How do you hold on to a surface where hydrophobic side chains lie scattered among charges and exposed backbone? A binder has to cover the greasy parts while giving the polar groups partners to replace the water they lose. That is the problem at this site on 3-methyl-2-oxobutanoate hydroxymethyltransferase from Nonlabens.

Target sequence: MSEKQKPAEAVRDFFDFFHKKDTVSMKLMMVDHIILNSLIISETKGRKIIHTPVDSFLKSIAQIPDSVSFEERLIQIKTTNSKDIATVNASYEFYMNEGFTHNGTNVFTLLYIDDKWKIASITDTRQYP

Starting design, an 80-residue helical minibinder: SEEEKREIWESLEDLAEYLIRQARERGSDWFLEEAAPIIYQAARHSLKDRRDREDFLESVYREYPELREEFEKYLRRRRR

This is the structural model for those sequences.
Amino acid sequence: MSEKQKPAEAVRDFFDFFHKKDTVSMKLMMVDHIILNSLIISETKGRKIIHTPVDSFLKSIAQIPDSVSFEERLIQIKTTNSKDIATVNASYEFYMNEGFTHNGTNVFTLLYIDDKWKIASITDTRQYP
Amino acid sequence: SEEEKREIWESLEDLAEYLIRQARERGSDWFLEEAAPIIYQAARHSLKDRRDREDFLESVYREYPELREEFEKYLRRRRR
Repeated sequence: MSEKQKPAEAVRDFFDFFHKKDTVSMKLMMVDHIILNSLIISETKGRKIIHTPVDSFLKSIAQIPDSVSFEERLIQIKTTNSKDIATVNASYEFYMNEGFTHNGTNVFTLLYIDDKWKIASITDTRQYP
Repeated sequence: SEEEKREIWESLEDLAEYLIRQARERGSDWFLEEAAPIIYQAARHSLKDRRDREDFLESVYREYPELREEFEKYLRRRRR
């Protein structure tokens, strides 16, 4: 019937849900105890690693006002897939109210379970101008 | 039109309020540093008239004084 979903397609689906603020569907794509880490890079404050609890991450998305537009624009996507594990590296630019805010790279780690790719971790960098 | 300008202004105010709320909930100057360029770039994109942009940003400074320092740092970086 259908072919096995590619890991990159799962990542694109995740961002489609993100842009709709569909945090329920986003959470369903995640494993329990997903790990969310970021490296934030600022010319004035240097570099900082933050860990974000998944519920805080989803809440911050749900709280974006409907009057505010936002877009994570994926620029280049590279996938490494070995059977039941994959990584998806996606460089990106982020926009709010159509203004560029920051860029960086997402690295998704995915595991194949129950006939679908589930996200086990997202590590990203955020370069602020 | 004045109605379009009002809607843009409201959207920008909602954006600023959202970002400040996120920074306060996290208790970190890092989120304020992130908020300044976001608000500035959104205003620059949405409000083509320079006076309107300056008026909007000043209104943000008045309501959220903790953000003023971060705006000033950001503007200095852009001059380089």

Every structure here is a computed model, and the effects on binding are predicted from those models rather than measured. All substitutions are in the binder, and each mutant is built on and compared with the best design so far.

## Mutant 1

Together, p.Glu34Ser, p.Ala42Gln and p.Lys73Val are predicted to weaken binding, and are dropped. Gln42 hydrogen-bonds to the backbone of target Met96 and Gly99, and Val73 removes a positive charge beside target Lys45. However, binder Ile38 loses its contact with Met96, so the polar gains may come at the expense of hydrophobic packing.

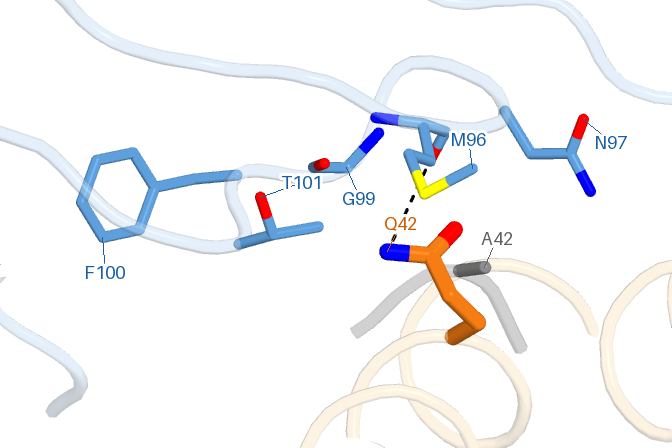
The p.Ala42Gln substitution, old side chain in gray and new in orange, with target Met96, Asn97 and Gly99 in blue. Throughout, dashed lines are the polar contacts of just the one model drawn; the text goes by what most predictions agree on, which may be fewer bonds.

## Mutant 2

The set p.Tyr18Trp, p.Arg21Gly and p.Trp30Ile is predicted to be neutral and is not kept. Trp18 retains tyrosine's hydrogen bond to the target Ser60 backbone and reaches target Met96. The smaller Ile30 still meets target Ile40 and Lys48 but leaves Ser42, Lys45 and Arg47. Gains and losses may cancel.

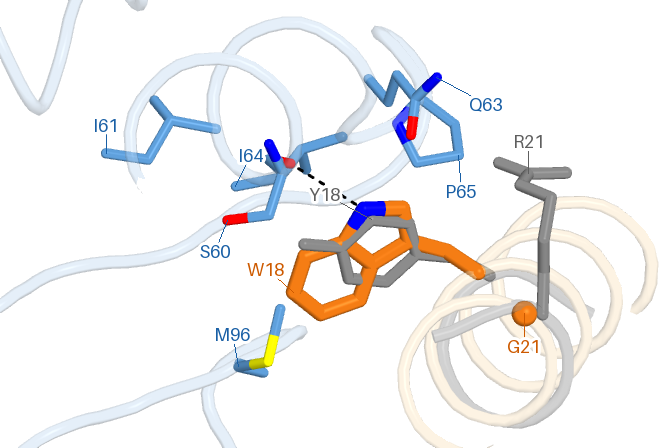
The p.Tyr18Trp and p.Arg21Gly substitutions, with target Ser60, Gln63, Pro65 and Met96.

## Mutant 3

With p.Glu34Ser, p.Ser46Asn and p.Arg77Val, predicted binding is about the same, so the starting design stays. Val77 gives up arginine's contacts, including a salt bridge to target Glu43. A new hydrogen bond from Asn46 to the target Asn97 backbone perhaps compensates.

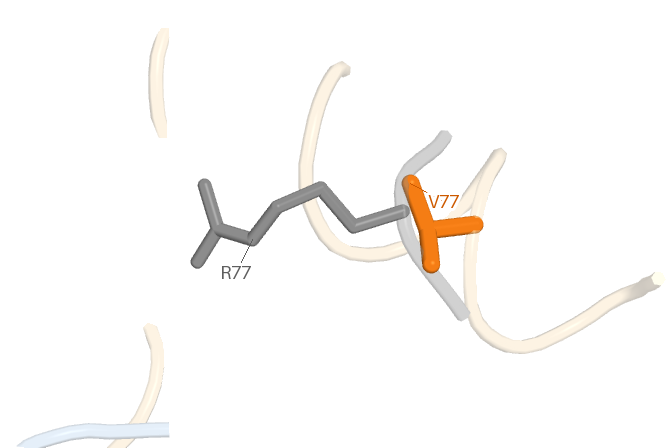
The p.Arg77Val substitution, with the old binder overlaid on the new pose and no target residue near enough to draw.

## Mutant 4

Pairing p.Leu15Phe with p.Tyr74Trp is predicted to impair binding severely, and neither is kept. Leu15 had nestled against target Val68, Met96 and Asn97, while Tyr74 only grazed target Pro129. A rigid ring may not fit at position 15, but the mutant cannot be placed reliably, so there are no new contacts to check.

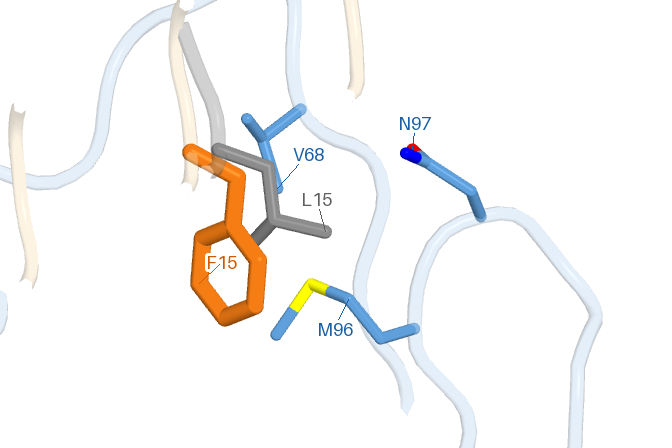
The p.Leu15Phe substitution, with target Val68, Met96 and Asn97.

## Mutant 5

The mutant carrying p.Gln41Arg and p.Glu70Asp is predicted to bind better and becomes the best design so far. Gln41, in helix 2, hardly reached the target. Arginine hydrogen-bonds to the backbone of target Phe100 and Thr101 and lies against Pro129. Its length and multiple donors suit exposed carbonyls, although its effect is not separated from that of Asp70, which makes no stable contact here.

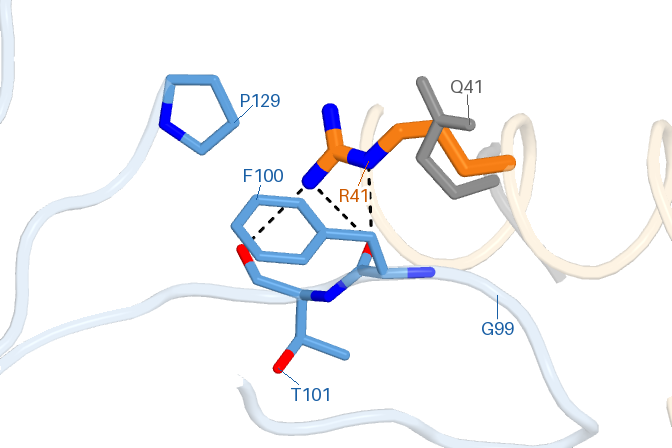
The p.Gln41Arg substitution, with target Phe100, Thr101 and Pro129.

## Mutant 6

Adding p.Tyr18Trp, p.Pro37Ile and p.Ala42Val is predicted to strengthen binding, and all three carry forward. Trp18 keeps tyrosine's partners. Ile37 reaches target Tyr128, which proline did not, and Val42 fills out alanine's marginal contact with target Met96 and Asn97. Extra hydrophobic coverage is a plausible cause, and removing proline may also steady helix 2.

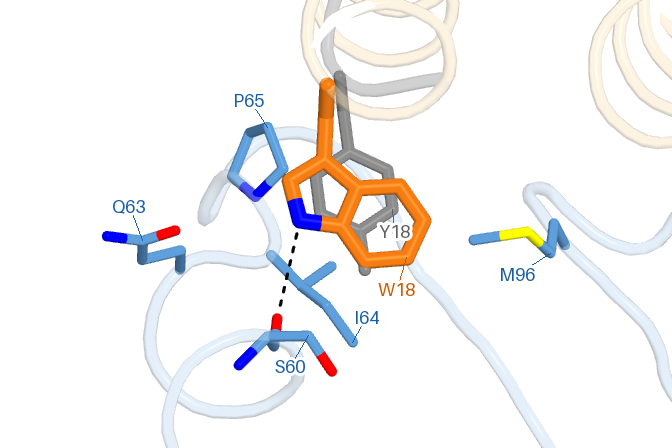
The p.Tyr18Trp substitution, with target Ser60, Ile64, Pro65 and Met96.

## Mutant 7

Predicted binding is far weaker with p.Ser11Thr and p.Arg41Ile, which are discarded. Thr11 loses serine's hydrogen bonds to target Ser67 and Asn97. Ile41 still touches target Thr101 and Pro129, but its side chain cannot hydrogen-bond to their backbone. Either polar loss could be responsible.

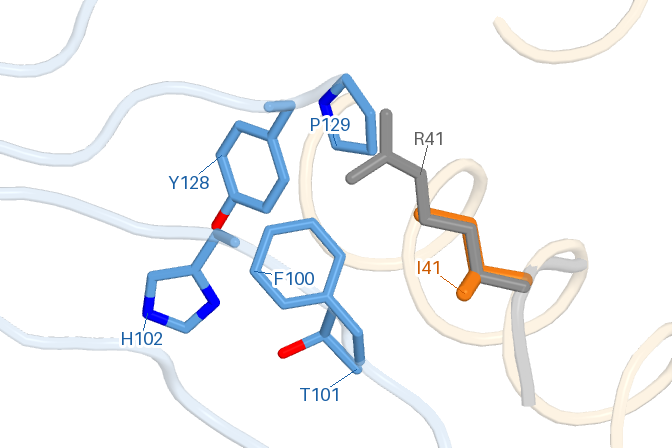
The p.Arg41Ile substitution, with target Thr101, Tyr128 and Pro129.

## Mutant 8

The combination of p.Leu15Met, p.Glu33Gln and p.Ile37Met is predicted to be strongly deleterious and is rejected. The binder shifts on the site: Met37 trades target Tyr128 for Thr101 and Pro129, Gln33 loses the hydrogen bond to target Thr44, and binder Ser11 lets go. Met15 keeps leucine's partners, and it is unclear which change drives the movement.

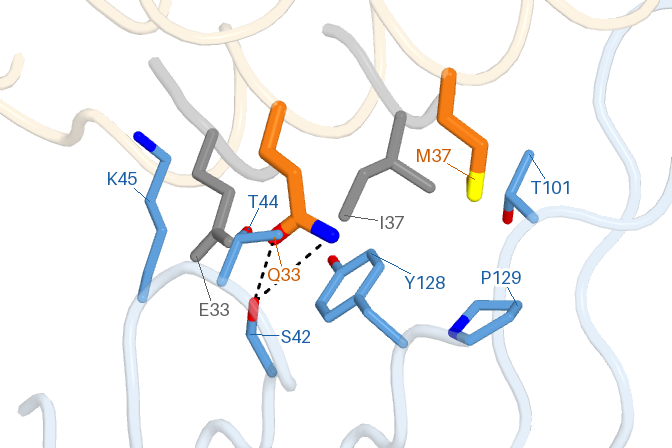
The p.Glu33Gln and p.Ile37Met substitutions, with target Ser42, Thr44, Tyr128 and Pro129.

## Mutant 9

A design with p.Leu15Lys, p.Arg26Gln and p.Arg78Asp is predicted to bind much worse and is set aside. No dependable placement emerges, so only the old contacts offer clues. Lysine would put a charge against hydrophobic target Val68 and Met96, and aspartate would probably lose Arg78's hydrogen bond to the target Pro129 backbone.

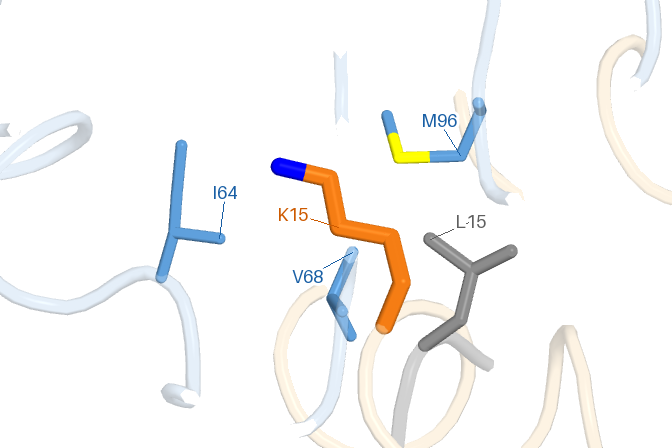
The p.Leu15Lys substitution, with target Ile64, Val68 and Met96.

## Mutant 10

Introducing p.Ser11Asn, p.Asp29Ile and p.Glu34Ala leaves predicted binding essentially unchanged, and none is retained. Position 11 loses its hydrogen bonds, and the salt bridges from positions 29 and 34 to target Lys45 and Arg126 disappear. New hydrogen bonds form elsewhere, including binder Arg26 to target Thr52, but the contacts do not fully explain this tolerance.

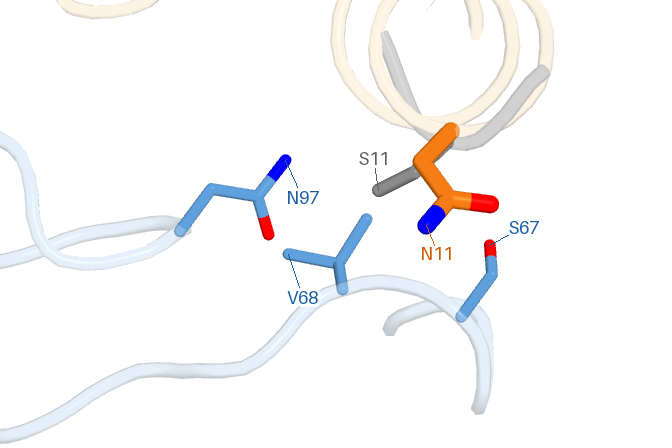
The p.Ser11Asn substitution, with target Ser67, Val68 and Asn97.

## Mutant 11

Combined, p.Glu33Asp, p.Arg41Met and p.His45Tyr are predicted to impair binding and go no further. The shorter Asp33 loses hydrogen bonds to target Ser42 and Thr44. Met41 forfeits those to the backbone of target Thr101 and Pro129, and Tyr45 the one to target Glu98. All three still touch the target, suggesting that packing does not replace these bonds.

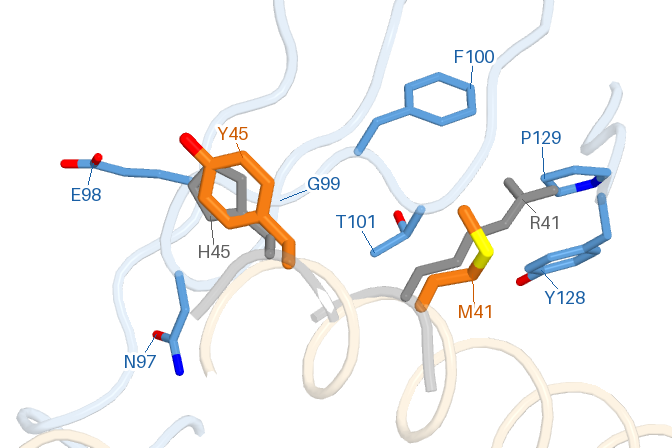
The p.Arg41Met and p.His45Tyr substitutions, with target Glu98, Gly99, Thr101 and Pro129.

## Mutant 12

With p.Glu33Asn, p.Ile38Asn and p.Val42Leu, predicted binding is much weaker, so the best design so far stands. Asn33 no longer bonds to target Ser42, and polar Asn38 leaves target Tyr128, as does binder Ile37. The bulkier Leu42 spreads toward target Thr101, whose backbone loses its bond with binder Arg41. Helix 2 may be seated less snugly.

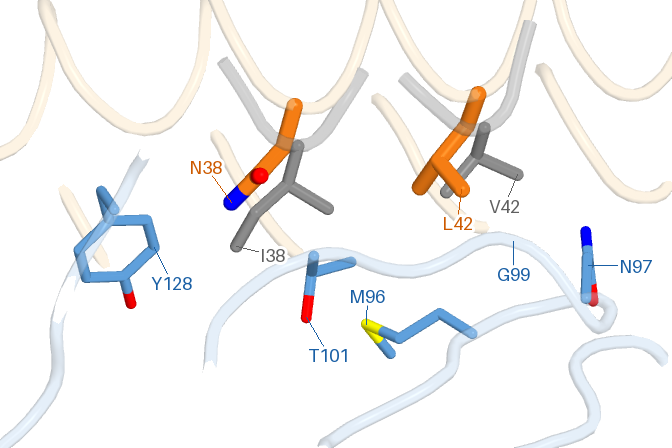
The p.Val42Leu and p.Ile38Asn substitutions, with target Met96, Thr101 and Tyr128.

## Mutant 13

The trio p.Leu12Ile, p.Trp18Leu and p.Glu34Ser is predicted to weaken binding greatly and is dropped. Leu18 loses the target Ser60 hydrogen bond and the Met96 contact, Ser34 loses target Ile40 and Arg126, and position 12 stays peripheral. Since shortening Glu34 was tolerated in mutant 10, losing the aromatic donor at 18 is the likelier cause.

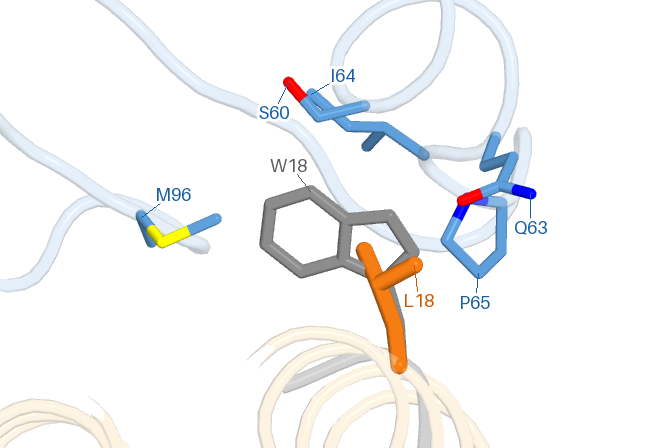
The p.Trp18Leu substitution, with target Ser60, Ile64, Pro65 and Met96.

## Mutant 14

Together, p.Ser28Glu, p.Trp30Ile and p.Lys73Glu are predicted to be beneficial, giving a new best design so far. Glu28, in a loop, forms a salt bridge with target Lys48, which serine only brushed. Glu73, in helix 4, rests on target Thr44 and removes the like charge near Lys45. Ile30 covers less than tryptophan but keeps target Ile40, Ser42 and Lys48. Better charge matching is a reasonable explanation, though no substitution is isolated.

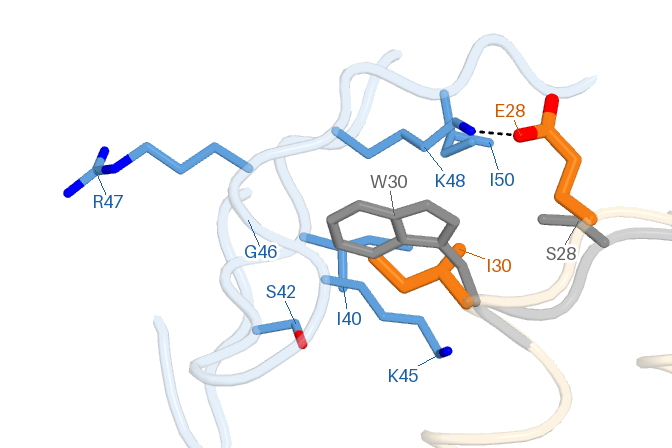
The p.Trp30Ile and p.Ser28Glu substitutions, with target Ile40, Ser42, Lys45 and Lys48.

## Mutant 15

The mutant with p.Ser11Tyr, p.Ile37Phe and p.Arg78Ser is predicted to bind far worse and is discarded. Tyr11 loses serine's hydrogen bonds, and Ser78 falls short of target Pro129. Phe37 extends onto that proline while binder Arg41 loses its bonds to target Thr101 and Pro129, so the ring may be crowding the arginine out.

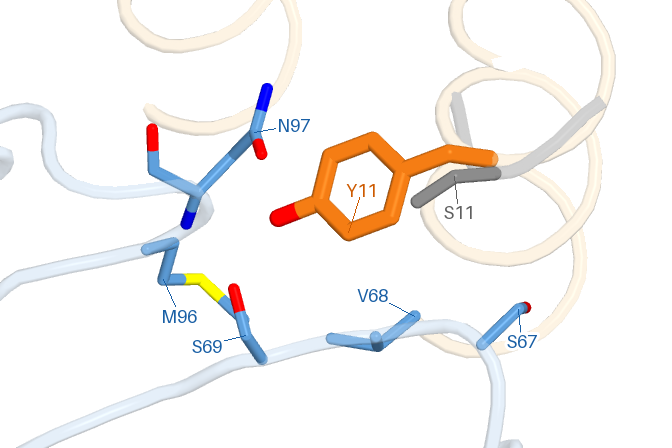
The p.Ser11Tyr substitution, with target Ser67, Val68 and Asn97.

## Mutant 16

Little change in binding is predicted for p.Ser1Gly, p.Arg26Ser and p.Leu32Arg, which are not adopted. Position 1 has no stable target contact either way, Ser26 drops the hydrogen bond to target Thr52, and Arg32 brings a like charge near target Lys45. Added packing by binder Glu28 and Glu34 may offset these costs.

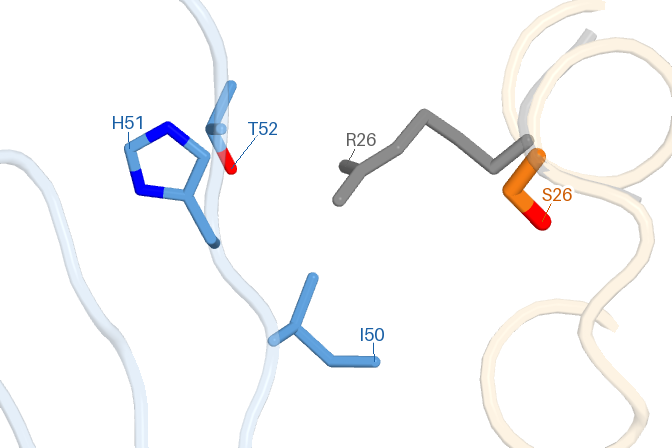
The p.Arg26Ser substitution, with target Ile50, His51 and Thr52.

## Mutant 17

The pair p.Ala16Ser and p.Ser46Asn is predicted to be neutral and is left out. Position 16 stays off the interface, while Asn46 turns a glancing contact with target Asn97 into hydrogen bonds. As in mutant 3, no benefit shows, perhaps because such bonds merely replace ones to water.

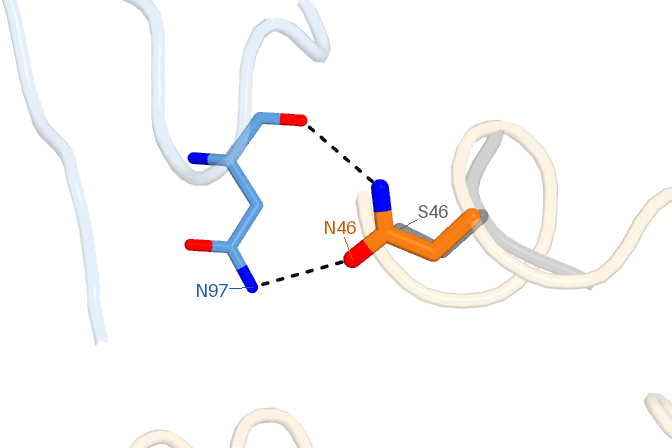
The p.Ser46Asn substitution, with target Asn97.

## What this target wants

The overall best is mutant 14, predicted to bind far better than the start, with a confidently modelled interface. It carries p.Tyr18Trp, p.Ser28Glu, p.Trp30Ile, p.Pro37Ile, p.Gln41Arg, p.Ala42Val, p.Glu70Asp and p.Lys73Glu.

Final sequence: SEEEKREIWESLEDLAEWLIRQARERGEDIFLEEAAIIIYRVARHSLKDRRDREDFLESVYREYPELREDFEEYLRRRRR

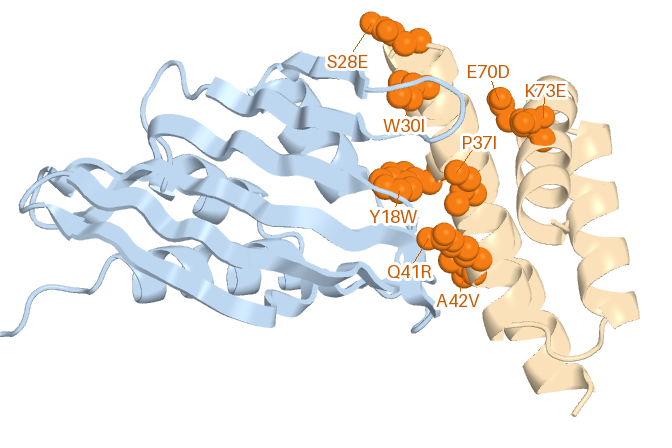
The whole final complex, target in pale blue and binder in pale orange, with side chains that differ from the start as orange spheres.

Because the substitutions came in groups, preferences at single positions are inferences. On binder helix 1, the predictions favor leucine at 15 against target Val68 and Met96, and an aromatic donor at 18, tryptophan or tyrosine, reaching the target Ser60 backbone.

On helix 2, they favor Arg41 bonded to the backbone of target Thr101 and Pro129, with branched hydrophobic Ile37, Ile38 and Val42 covering target Tyr128, Thr101 and Met96. Binder Glu33 spans target Ser42 and Thr44, and acidic residues at binder positions 28, 70 and 73 suit the region around target Lys45 and Lys48.

The predictions argue against replacing binder Leu15 or Glu33, removing the donor at 18 or 41, and putting longer or bulkier side chains at 37 or 42. Hydrogen bonds from positions 26 and 46 appear to add little, so keeping the central packing and backbone bonds intact comes first.